# Nanobody mutants against the toxin CcdB

The patch of CcdB that concerns us is mixed in character. F20, V59, L62 and L83 give it greasy ground, D5, E58 and D60 add negative charge, and R15 adds a positive one. P19, D60, G61, Q81, P82 and I88 lie in loops, most of the others in strands, and V12 and R15 in helices. The target is the toxin CcdB from a Burkholderiales bacterium; toxins of this family poison DNA gyrase.

The binder is a nanobody of 118 residues, numbered sequentially along the chain shown. Its three variable loops are CDR1, CDR2 and CDR3. All structures and binding outcomes here are computed predictions; nothing has been measured.

Target, CcdB: MARYDVYANPSVRERPHTPFLLDVQNDFIDAIGSRVVIPLRSAADFGPPALRLNPVIEVDGLEYVLDTAALGAIVRSELRQPLANLRIHQPLIAEALDALFGAY

Starting binder, the first baseline: QVQLQESGGGLVQAGGSLRLSCAASGTIFSRRTMGWYRQAPGKEREFVATIDSHGYANYADSVKGRFTISRDNAKNTVYLQMNSLKPEDTAVYYCAVIDFRDDFKEYWGQGTQVTVSS

Predicted starting complex, target first:
Amino acid sequence: MARYDVYANPSVRERPHTPFLLDVQNDFIDAIGSRVVIPLRSAADFGPPALRLNPVIEVDGLEYVLDTAALGAIVRSELRQPLANLRIHQPLIAEALDALFGAY
Amino acid sequence: QVQLQESGGGLVQAGGSLRLSCAASGTIFSRRTMGWYRQAPGKEREFVATIDSHGYANYADSVKGRFTISRDNAKNTVYLQMNSLKPEDTAVYYCAVIDFRDDFKEYWGQGTQVTVSS
């Protein structure tokens, strides 16, 4: 598991609204039993996205909204194999995190 | 509809190599994440490797450094190169596609047997 890995949401009930979780945890922090994740939301279920905070991100040809303010931790054992990696979108994700926490 | 056909399995001595192929027919999914899974007798099916639409590969820890997944979109084919094979790699190997648009519906091939003798 690595930063920017995309996992299916382990809650099957939530998947129509929240199909994926995006790992945003620093790769050097790999000894703890949890990962910091951000939900990727179905665009139809998400309200008007804030331009910098909620970027639209493509996964396997479909678009999802990064719900950055819903950032949280998940136990490592809840995550299955990664389905994709969004490192190619790193500048967009970094901008969203800066919007959430305040730019340096 | 996606149809998947694995090939390349067989009997090999420990330390040997095999290359599995998975041909997709009926429908082309060049923008889809493809994967390999395996199931040994009496065990649950387990993840082996995935490759996303951009070519980013991920591996189970037990095969990392020994197995390589690749894809050839011109041939609609996914490969699994298996090196340094161990008896614990003995299993039926399945190719899979996960359709995120259809509630994560999984499409599986029929499987190909890999047997590693000591």

The modelled placement of this starting binder is too uncertain to assign contacts to its residues. Each mutant below is compared with the baseline of the moment, which changes only when a mutant is predicted to bind better.

## 1. F to L at position 100, F to Y at position 104, E to L at position 106

With F to L at position 100, F to Y at position 104 and E to L at position 106, binding is predicted to weaken. All three residues are in CDR3. The mutations remove one aromatic ring, add a hydroxyl to another and replace a negative charge with a greasy side chain. Neither binder has a dependable modelled pose, so the loss can't be pinned on any one of them. The baseline stays as it was.

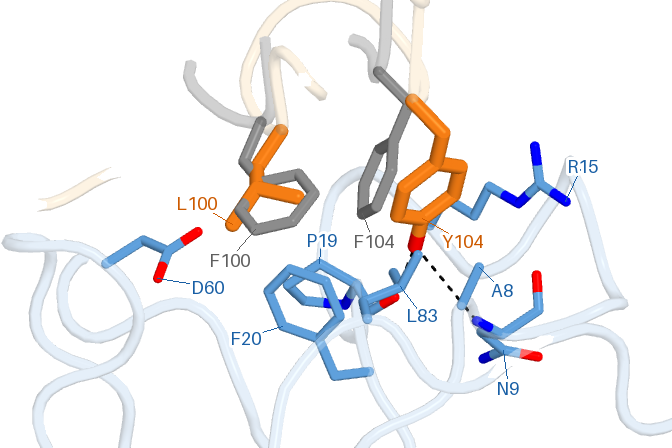
Close-up of F to L at position 100 and F to Y at position 104, with the old side chains gray, the new ones orange and target residues A8, N9, R15, P19, F20, D60 and L83 blue. Here and below, any dashes link polar atoms that lie close in one sampled model; the text follows the consensus of the predictions, so the two can differ.

## 2. F to Y at position 100

Carrying F to Y at position 100, the binder is predicted to bind worse than the baseline. This CDR3 mutation stands alone, so the loss belongs to it. Tyrosine keeps the ring and adds a polar hydroxyl, which may be unwelcome if the ring sits among greasy neighbors. The contacts can't confirm that, as the pose is unsettled before and after. F100 is kept.

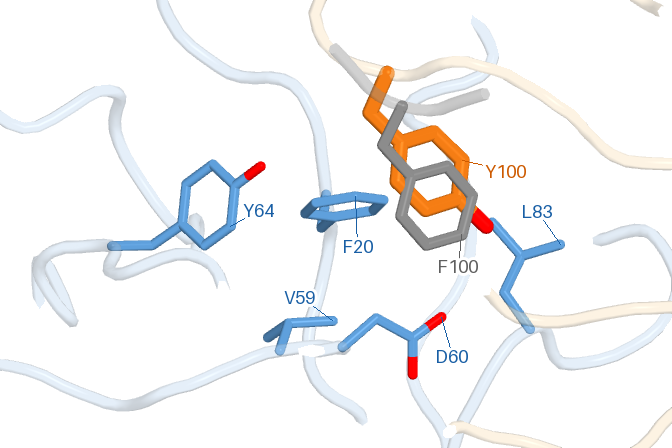
Close-up of F to Y at position 100, with target residues F20, V59, D60, Y64 and L83.

## 3. R to N at position 31, T to W at position 50, Y to H at position 56

Our model suggests that R to N at position 31, T to W at position 50 and Y to H at position 56 together hinder recognition of the target. Position 31 is in CDR1, and the other two are in CDR2. The mutant loses a positive charge, gains a very large aromatic side chain and trades a phenol ring for a smaller imidazole. With no reliable contacts to compare, the three effects stay tangled. The mutant is dropped.

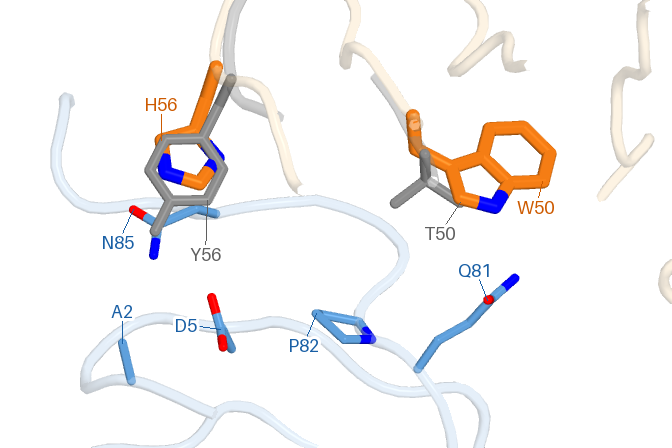
Close-up of T to W at position 50 and Y to H at position 56, with target residues A2, D5, Q81, P82 and N85.

## 4. Y to F at position 56, F to I at position 100, R to M at position 101

The affinity of the variant with Y to F at position 56, F to I at position 100 and R to M at position 101 is predicted to decrease. The first is in CDR2, the others in CDR3. Together they take away a hydroxyl, an aromatic ring and a positive charge. Any of these could matter, and the uncertain poses don't say which. The starting binder remains the baseline.

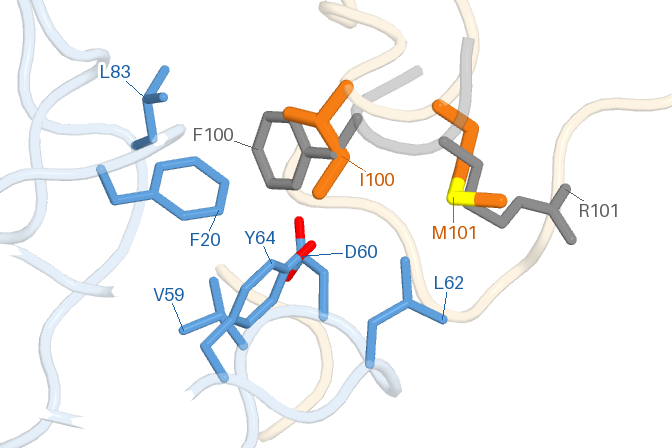
Close-up of F to I at position 100 and R to M at position 101, with target residues F20, V59, D60, L62, Y64 and L83.

## 5. F to W at position 100

With F to W at position 100, binding is predicted to weaken. This is again a single mutation in CDR3. Tryptophan is aromatic like phenylalanine but larger, so one possible reason is that the space around position 100 is too tight for it. The model gives no firm contacts for either side chain, so this is only an inference. F100 stays.

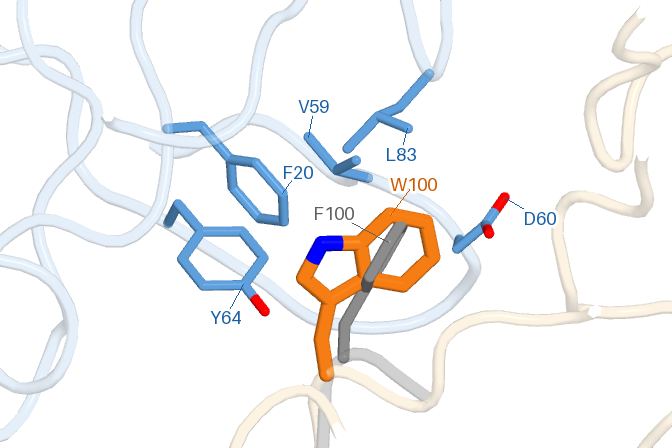
Close-up of F to W at position 100, with target residues F20, V59, D60, Y64 and L83.

## 6. S to N at position 53, I to W at position 98, F to K at position 100

Carrying S to N at position 53, I to W at position 98 and F to K at position 100, the binder is predicted to bind worse than the baseline. Position 53 is in CDR2, and 98 and 100 are in CDR3. The sharpest chemical change is at 100, where a greasy ring gives way to a charged, flexible chain. That may contribute, but the other two changes came with it and no contacts are resolved. None is carried forward.

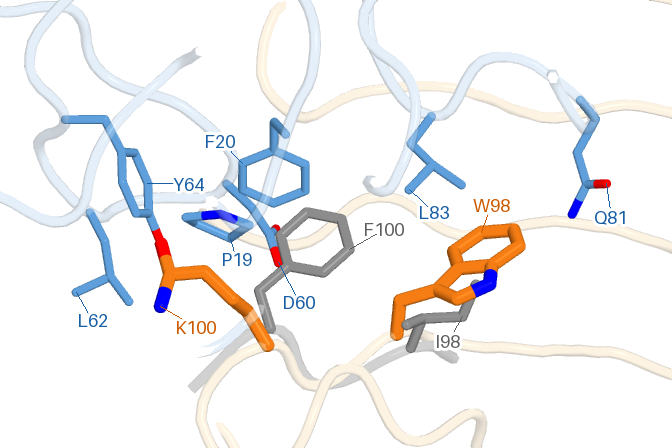
Close-up of I to W at position 98 and F to K at position 100, with target residues P19, F20, D60, L62, Y64, Q81 and L83.

## 7. T to W at position 33, Y to S at position 56, N to V at position 58

Our model suggests that T to W at position 33, Y to S at position 56 and N to V at position 58 together hinder recognition of the target. The CDR1 residue at 33 becomes far bulkier, while in CDR2 position 56 loses its whole ring and 58 loses its polar amide. The modelled poses are too loose to show which change costs most. The baseline is unchanged.

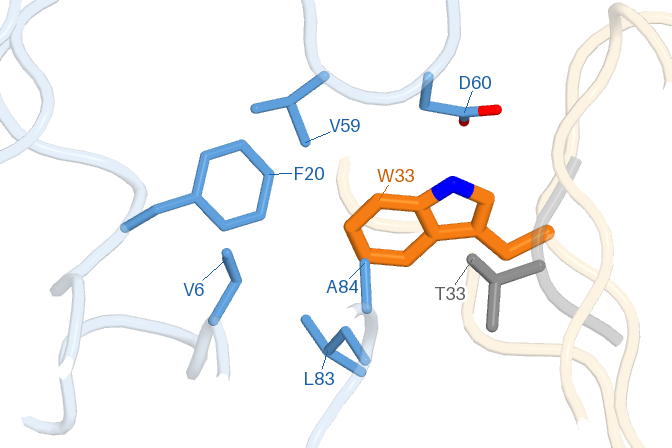
Close-up of T to W at position 33, with target residues V6, F20, V59, D60, L83 and A84.

## 8. T to A at position 33

The affinity of the variant with T to A at position 33 is predicted to decrease. Here the CDR1 mutation is on its own. Alanine is smaller than threonine and has no hydroxyl, so it offers the target less to hold, which is a plausible reason for the loss. Which contacts vanish is unknown, since neither pose is trustworthy. T33 is kept.

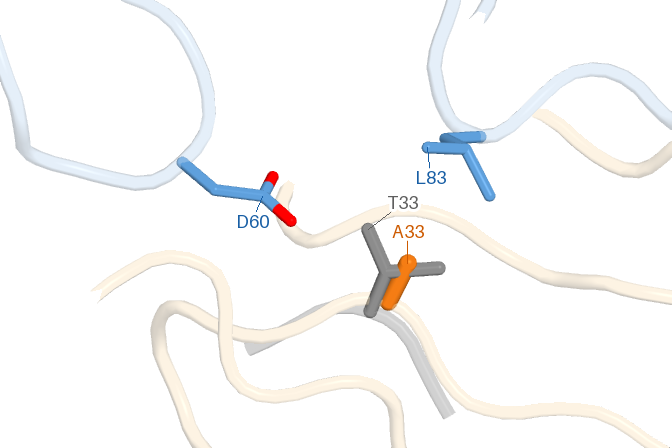
Close-up of T to A at position 33, with target residues D60 and L83.

## 9. Y to F at position 56

With Y to F at position 56, binding is predicted to weaken. The ring in CDR2 stays and only its hydroxyl goes, so the result hints that this polar group is useful, perhaps through a hydrogen bond. No contact can be named with confidence in either binder. Y56 remains in the baseline.

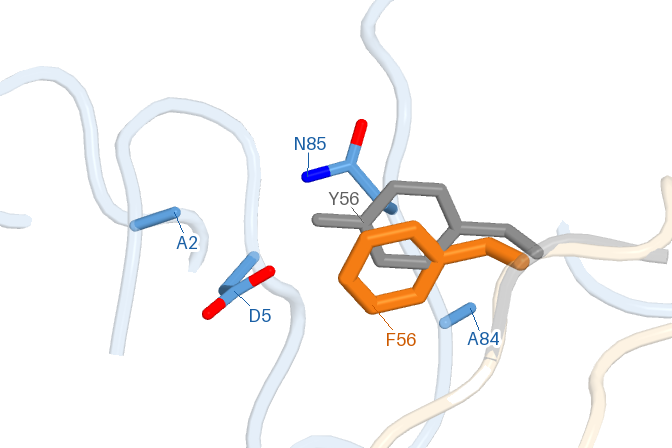
Close-up of Y to F at position 56, with target residues A2, D5, A84 and N85.

## 10. S to R at position 53, N to V at position 58, F to M at position 104

Carrying S to R at position 53, N to V at position 58 and F to M at position 104, the binder is predicted to bind worse than the baseline. The two CDR2 mutations add a positive charge and remove an amide, and the CDR3 one swaps a flat ring for a flexible chain. The interface is unresolved throughout, so the loss has no clear owner. All three are set aside.

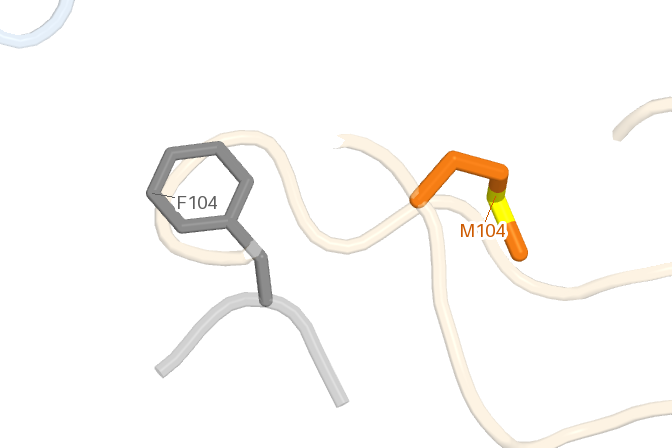
Close-up of F to M at position 104, with the old binder laid onto the new pose and no target residue close enough to be drawn.

## 11. R to H at position 32, D to Y at position 52, F to Y at position 100

Our model suggests that R to H at position 32, D to Y at position 52 and F to Y at position 100 together hinder recognition of the target. These touch CDR1, CDR2 and CDR3 in turn. F to Y at 100 is already predicted to be harmful alone, so it may account for part of the loss. The shares of the other two, which weaken or remove a charge, can't be read from such uncertain poses. The starting binder is still the baseline.

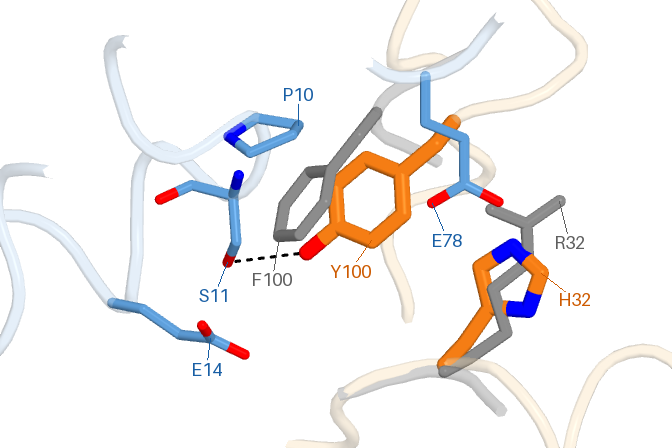
Close-up of R to H at position 32 and F to Y at position 100, with the old binder laid onto the new pose and target residues P10, S11, E14 and E78.

## 12. T to I at position 50

The affinity of the variant with T to I at position 50 is predicted to increase. This single CDR2 mutation replaces a small, partly polar side chain with a larger, fully greasy one. The contacts of T50 were unclear, but I50 is modelled against the target's L83. Greasy against greasy is a sensible match and probably helps. I50 is carried forward in the new baseline.

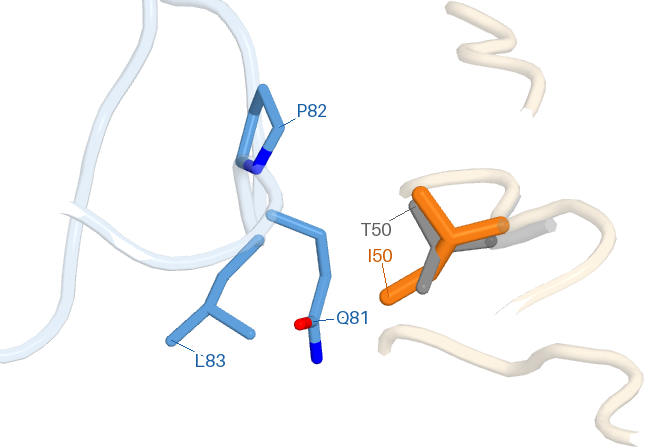
Close-up of T to I at position 50, with target residues Q81, P82 and L83.

## 13. D to E at position 52, Y to H at position 56, F to L at position 100

With D to E at position 52, Y to H at position 56 and F to L at position 100, binding is predicted to weaken greatly. In the baseline, the CDR2 residue D52 rests on the target's A84 and its side chain hydrogen-bonds to the backbone of N85. Y56 leans on N85, and F100 in CDR3 covers F20, V59, D60 and L83. The mutant has no settled pose, so all of these contacts are in doubt. Losing the broad ring at 100 is one likely cost, though not a proven one. The baseline keeps D52, Y56 and F100.

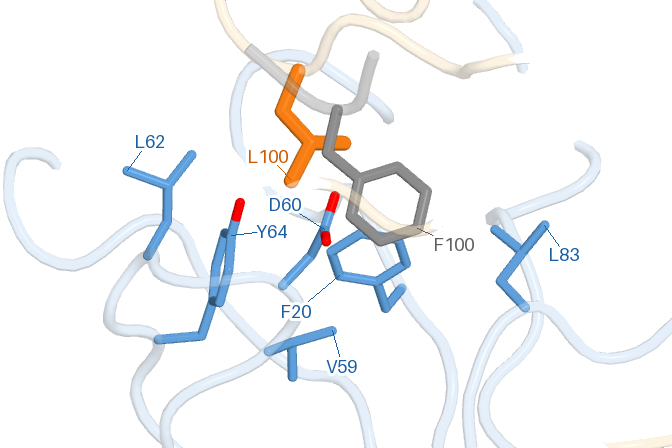
Close-up of F to L at position 100, with target residues F20, V59, D60, L62, Y64 and L83.

## 14. T to R at position 33, F to L at position 100, D to N at position 103

Carrying T to R at position 33, F to L at position 100 and D to N at position 103, the binder is predicted to bind far worse than the baseline. T33 is well used before the change: its backbone and side chain both hydrogen-bond to D60, and its side chain also bonds to the backbone of L83 and sits against that residue. F100 lies over F20, V59, D60 and L83, while D103 only brushes R15. The mutant's pose can't be trusted. Long, charged arginine may fit poorly where compact threonine sat, but the mutations aren't separated. None is adopted.

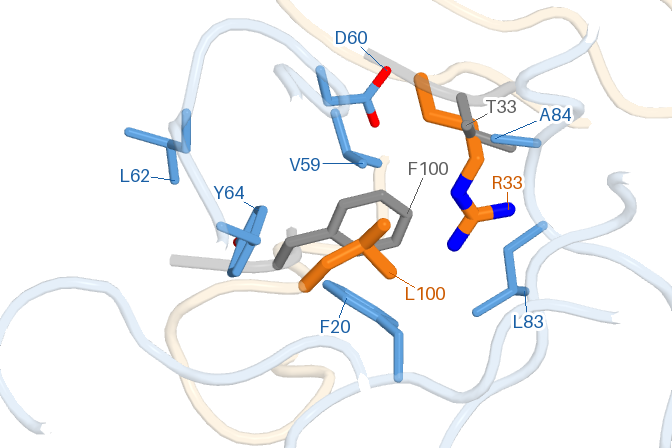
Close-up of T to R at position 33 and F to L at position 100, with target residues F20, V59, D60, L62, Y64, L83 and A84.

## 15. R to K at position 31, T to I at position 33, D to N at position 103

Our model suggests that R to K at position 31, T to I at position 33 and D to N at position 103 together enhance recognition of the target. R31 merely grazed E58, D60 and G61; K31 forms a salt bridge with E58, rests on G61 and shares a backbone-to-backbone hydrogen bond with it. I33 gives up threonine's side-chain hydrogen bonds but keeps the backbone one to D60 and still covers D60 and L83. N103 has no steady contact, where D103 had a faint one with R15.

Elsewhere, R32 gains a salt bridge with D60 and Y56 reaches A84, while Y37 loses a hydrogen bond to Q81, S53 loses one to D60, and F100 leaves V59. The new pairings of opposite charges may outweigh these losses, but the credit is shared. All three mutations enter the baseline.

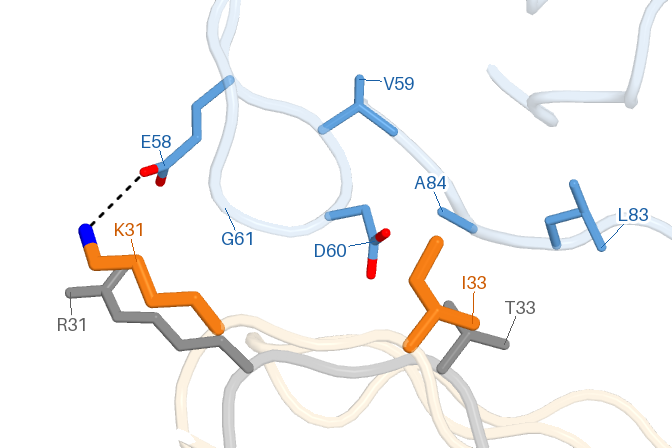
Close-up of R to K at position 31 and T to I at position 33, with target residues E58, V59, D60, G61, L83 and A84.

## 16. F to L at position 100, R to K at position 101, F to L at position 104

The affinity of the variant with F to L at position 100, R to K at position 101 and F to L at position 104 is predicted to decrease sharply. In the baseline, these CDR3 residues cover much of the greasy ground: F100 meets F20, D60 and L83, R101 lies along L62, and F104 touches A8, R15 and P19. The mutant loses two aromatic rings at once, a likely source of trouble, and its pose is no longer dependable. The baseline stands.

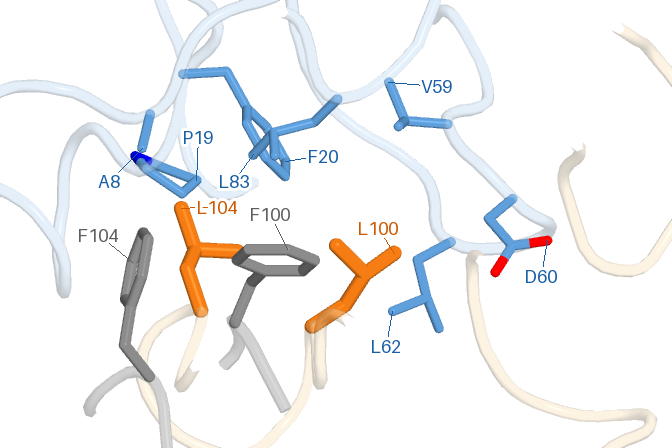
Close-up of F to L at positions 100 and 104, with target residues A8, P19, F20, V59, D60, L62 and L83.

## 17. K to H at position 31

With K to H at position 31, binding is predicted to weaken greatly. The mutation is alone, so it isolates the value of K31 over histidine in CDR1. K31's salt bridge with E58 and its backbone hydrogen bond with G61 both vanish, and H31 has only faint contact with D60 and G61. Histidine is shorter and carries little positive charge at neutral pH, which fits the loss. A new contact between F104 and F20 doesn't make up for it. K31 stays.

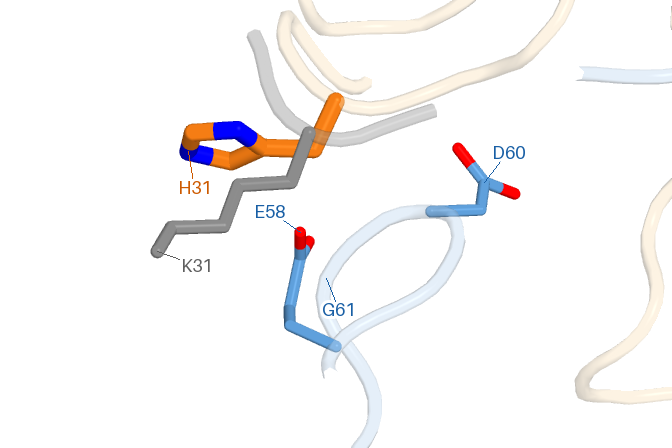
Close-up of K to H at position 31, with target residues E58, D60 and G61.

## 18. F to V at position 100

Carrying F to V at position 100, the binder is predicted to bind better than the baseline. In CDR3, F100 lay against F20, D60 and L83; the smaller V100 keeps F20, adds P19 and gives up the other two. Its neighbors gain: N103 now hydrogen-bonds to R15, and F104 extends onto F20 and L83. Perhaps the smaller side chain makes room for F104, which would leave the greasy patch covered by a different ring. V100 joins the baseline.

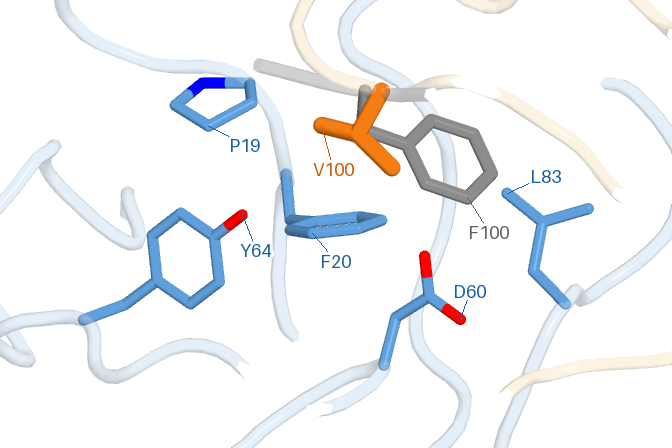
Close-up of F to V at position 100, with target residues P19, F20, D60, Y64 and L83.

## 19. Y to E at position 56, N to M at position 103, F to W at position 104

Our model suggests that Y to E at position 56, N to M at position 103 and F to W at position 104 together strongly hinder recognition of the target. Before the change, Y56 hydrogen-bonds to D5 and sits on A84 and N85, N103 hydrogen-bonds to R15, and F104 spans A8, R15, P19, F20 and L83. Afterward no contact is certain. Glutamate would bring a negative charge toward the negative D5, a probable handicap, though the other two mutations may cost as much. The baseline is kept.

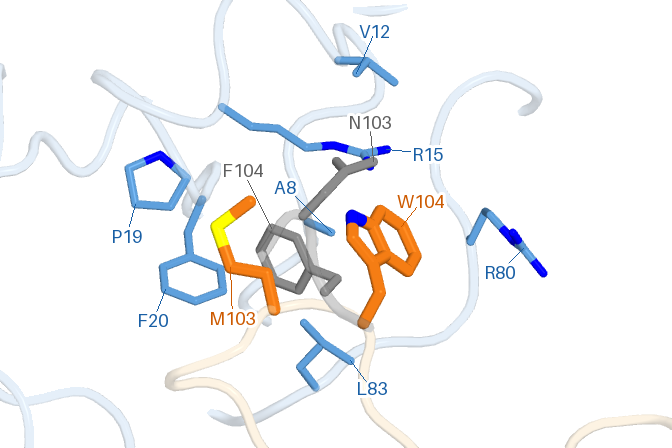
Close-up of N to M at position 103 and F to W at position 104, with target residues A8, V12, R15, P19, F20, R80 and L83.

## The best binder

The overall best is the mutant from section 18, which carries K31, I33, I50, V100 and N103. It is predicted to bind far better than the starting binder, and its modelled interface is moderately confident.

Final binder: QVQLQESGGGLVQAGGSLRLSCAASGTIFSKRIMGWYRQAPGKEREFVAIIDSHGYANYADSVKGRFTISRDNAKNTVYLQMNSLKPEDTAVYYCAVIDVRDNFKEYWGQGTQVTVSS

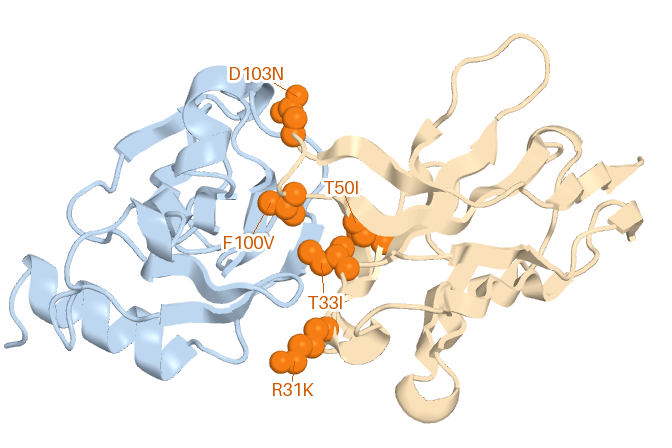
The whole final complex, with the target pale blue, the binder pale orange and the side chains that differ from the start shown as orange spheres.

## What this target wants from a binder

The predictions favor a binder that answers CcdB's acidic loop with positive charge and its greasy patch with well-sized greasy side chains. In CDR1, lysine at 31 pairs with E58, and histidine is a poor substitute. Arginine at 32 pairs with D60. Position 33 favors a mid-sized side chain: isoleucine does well in company, alanine does worse than threonine alone, and tryptophan and arginine appear only in losing combinations.

In CDR2, isoleucine at 50 suits L83 and is supported by a mutation tested alone. Tyrosine at 56 is worth keeping, since removing just its hydroxyl is predicted to hurt and it later bonds to D5. Aspartate at 52 holds the backbone of N85, and both replacements tried there lost, though always alongside other changes.

In CDR3, position 100 favors valine over phenylalanine, while tyrosine and tryptophan are predicted to be worse than phenylalanine. Leucine and isoleucine lost only in combinations, so their own effect is open. Phenylalanine at 104 makes the broadest contact with the greasy patch, and every replacement tried was in a losing group. Asparagine at 103 can bond to R15, but its own contribution isn't isolated.

The predictions advise against extra bulk or polarity at 100, and against giving up the positive charge at 31. Negative charge near D5 is also best avoided, though that rests on chemistry and one combined mutant.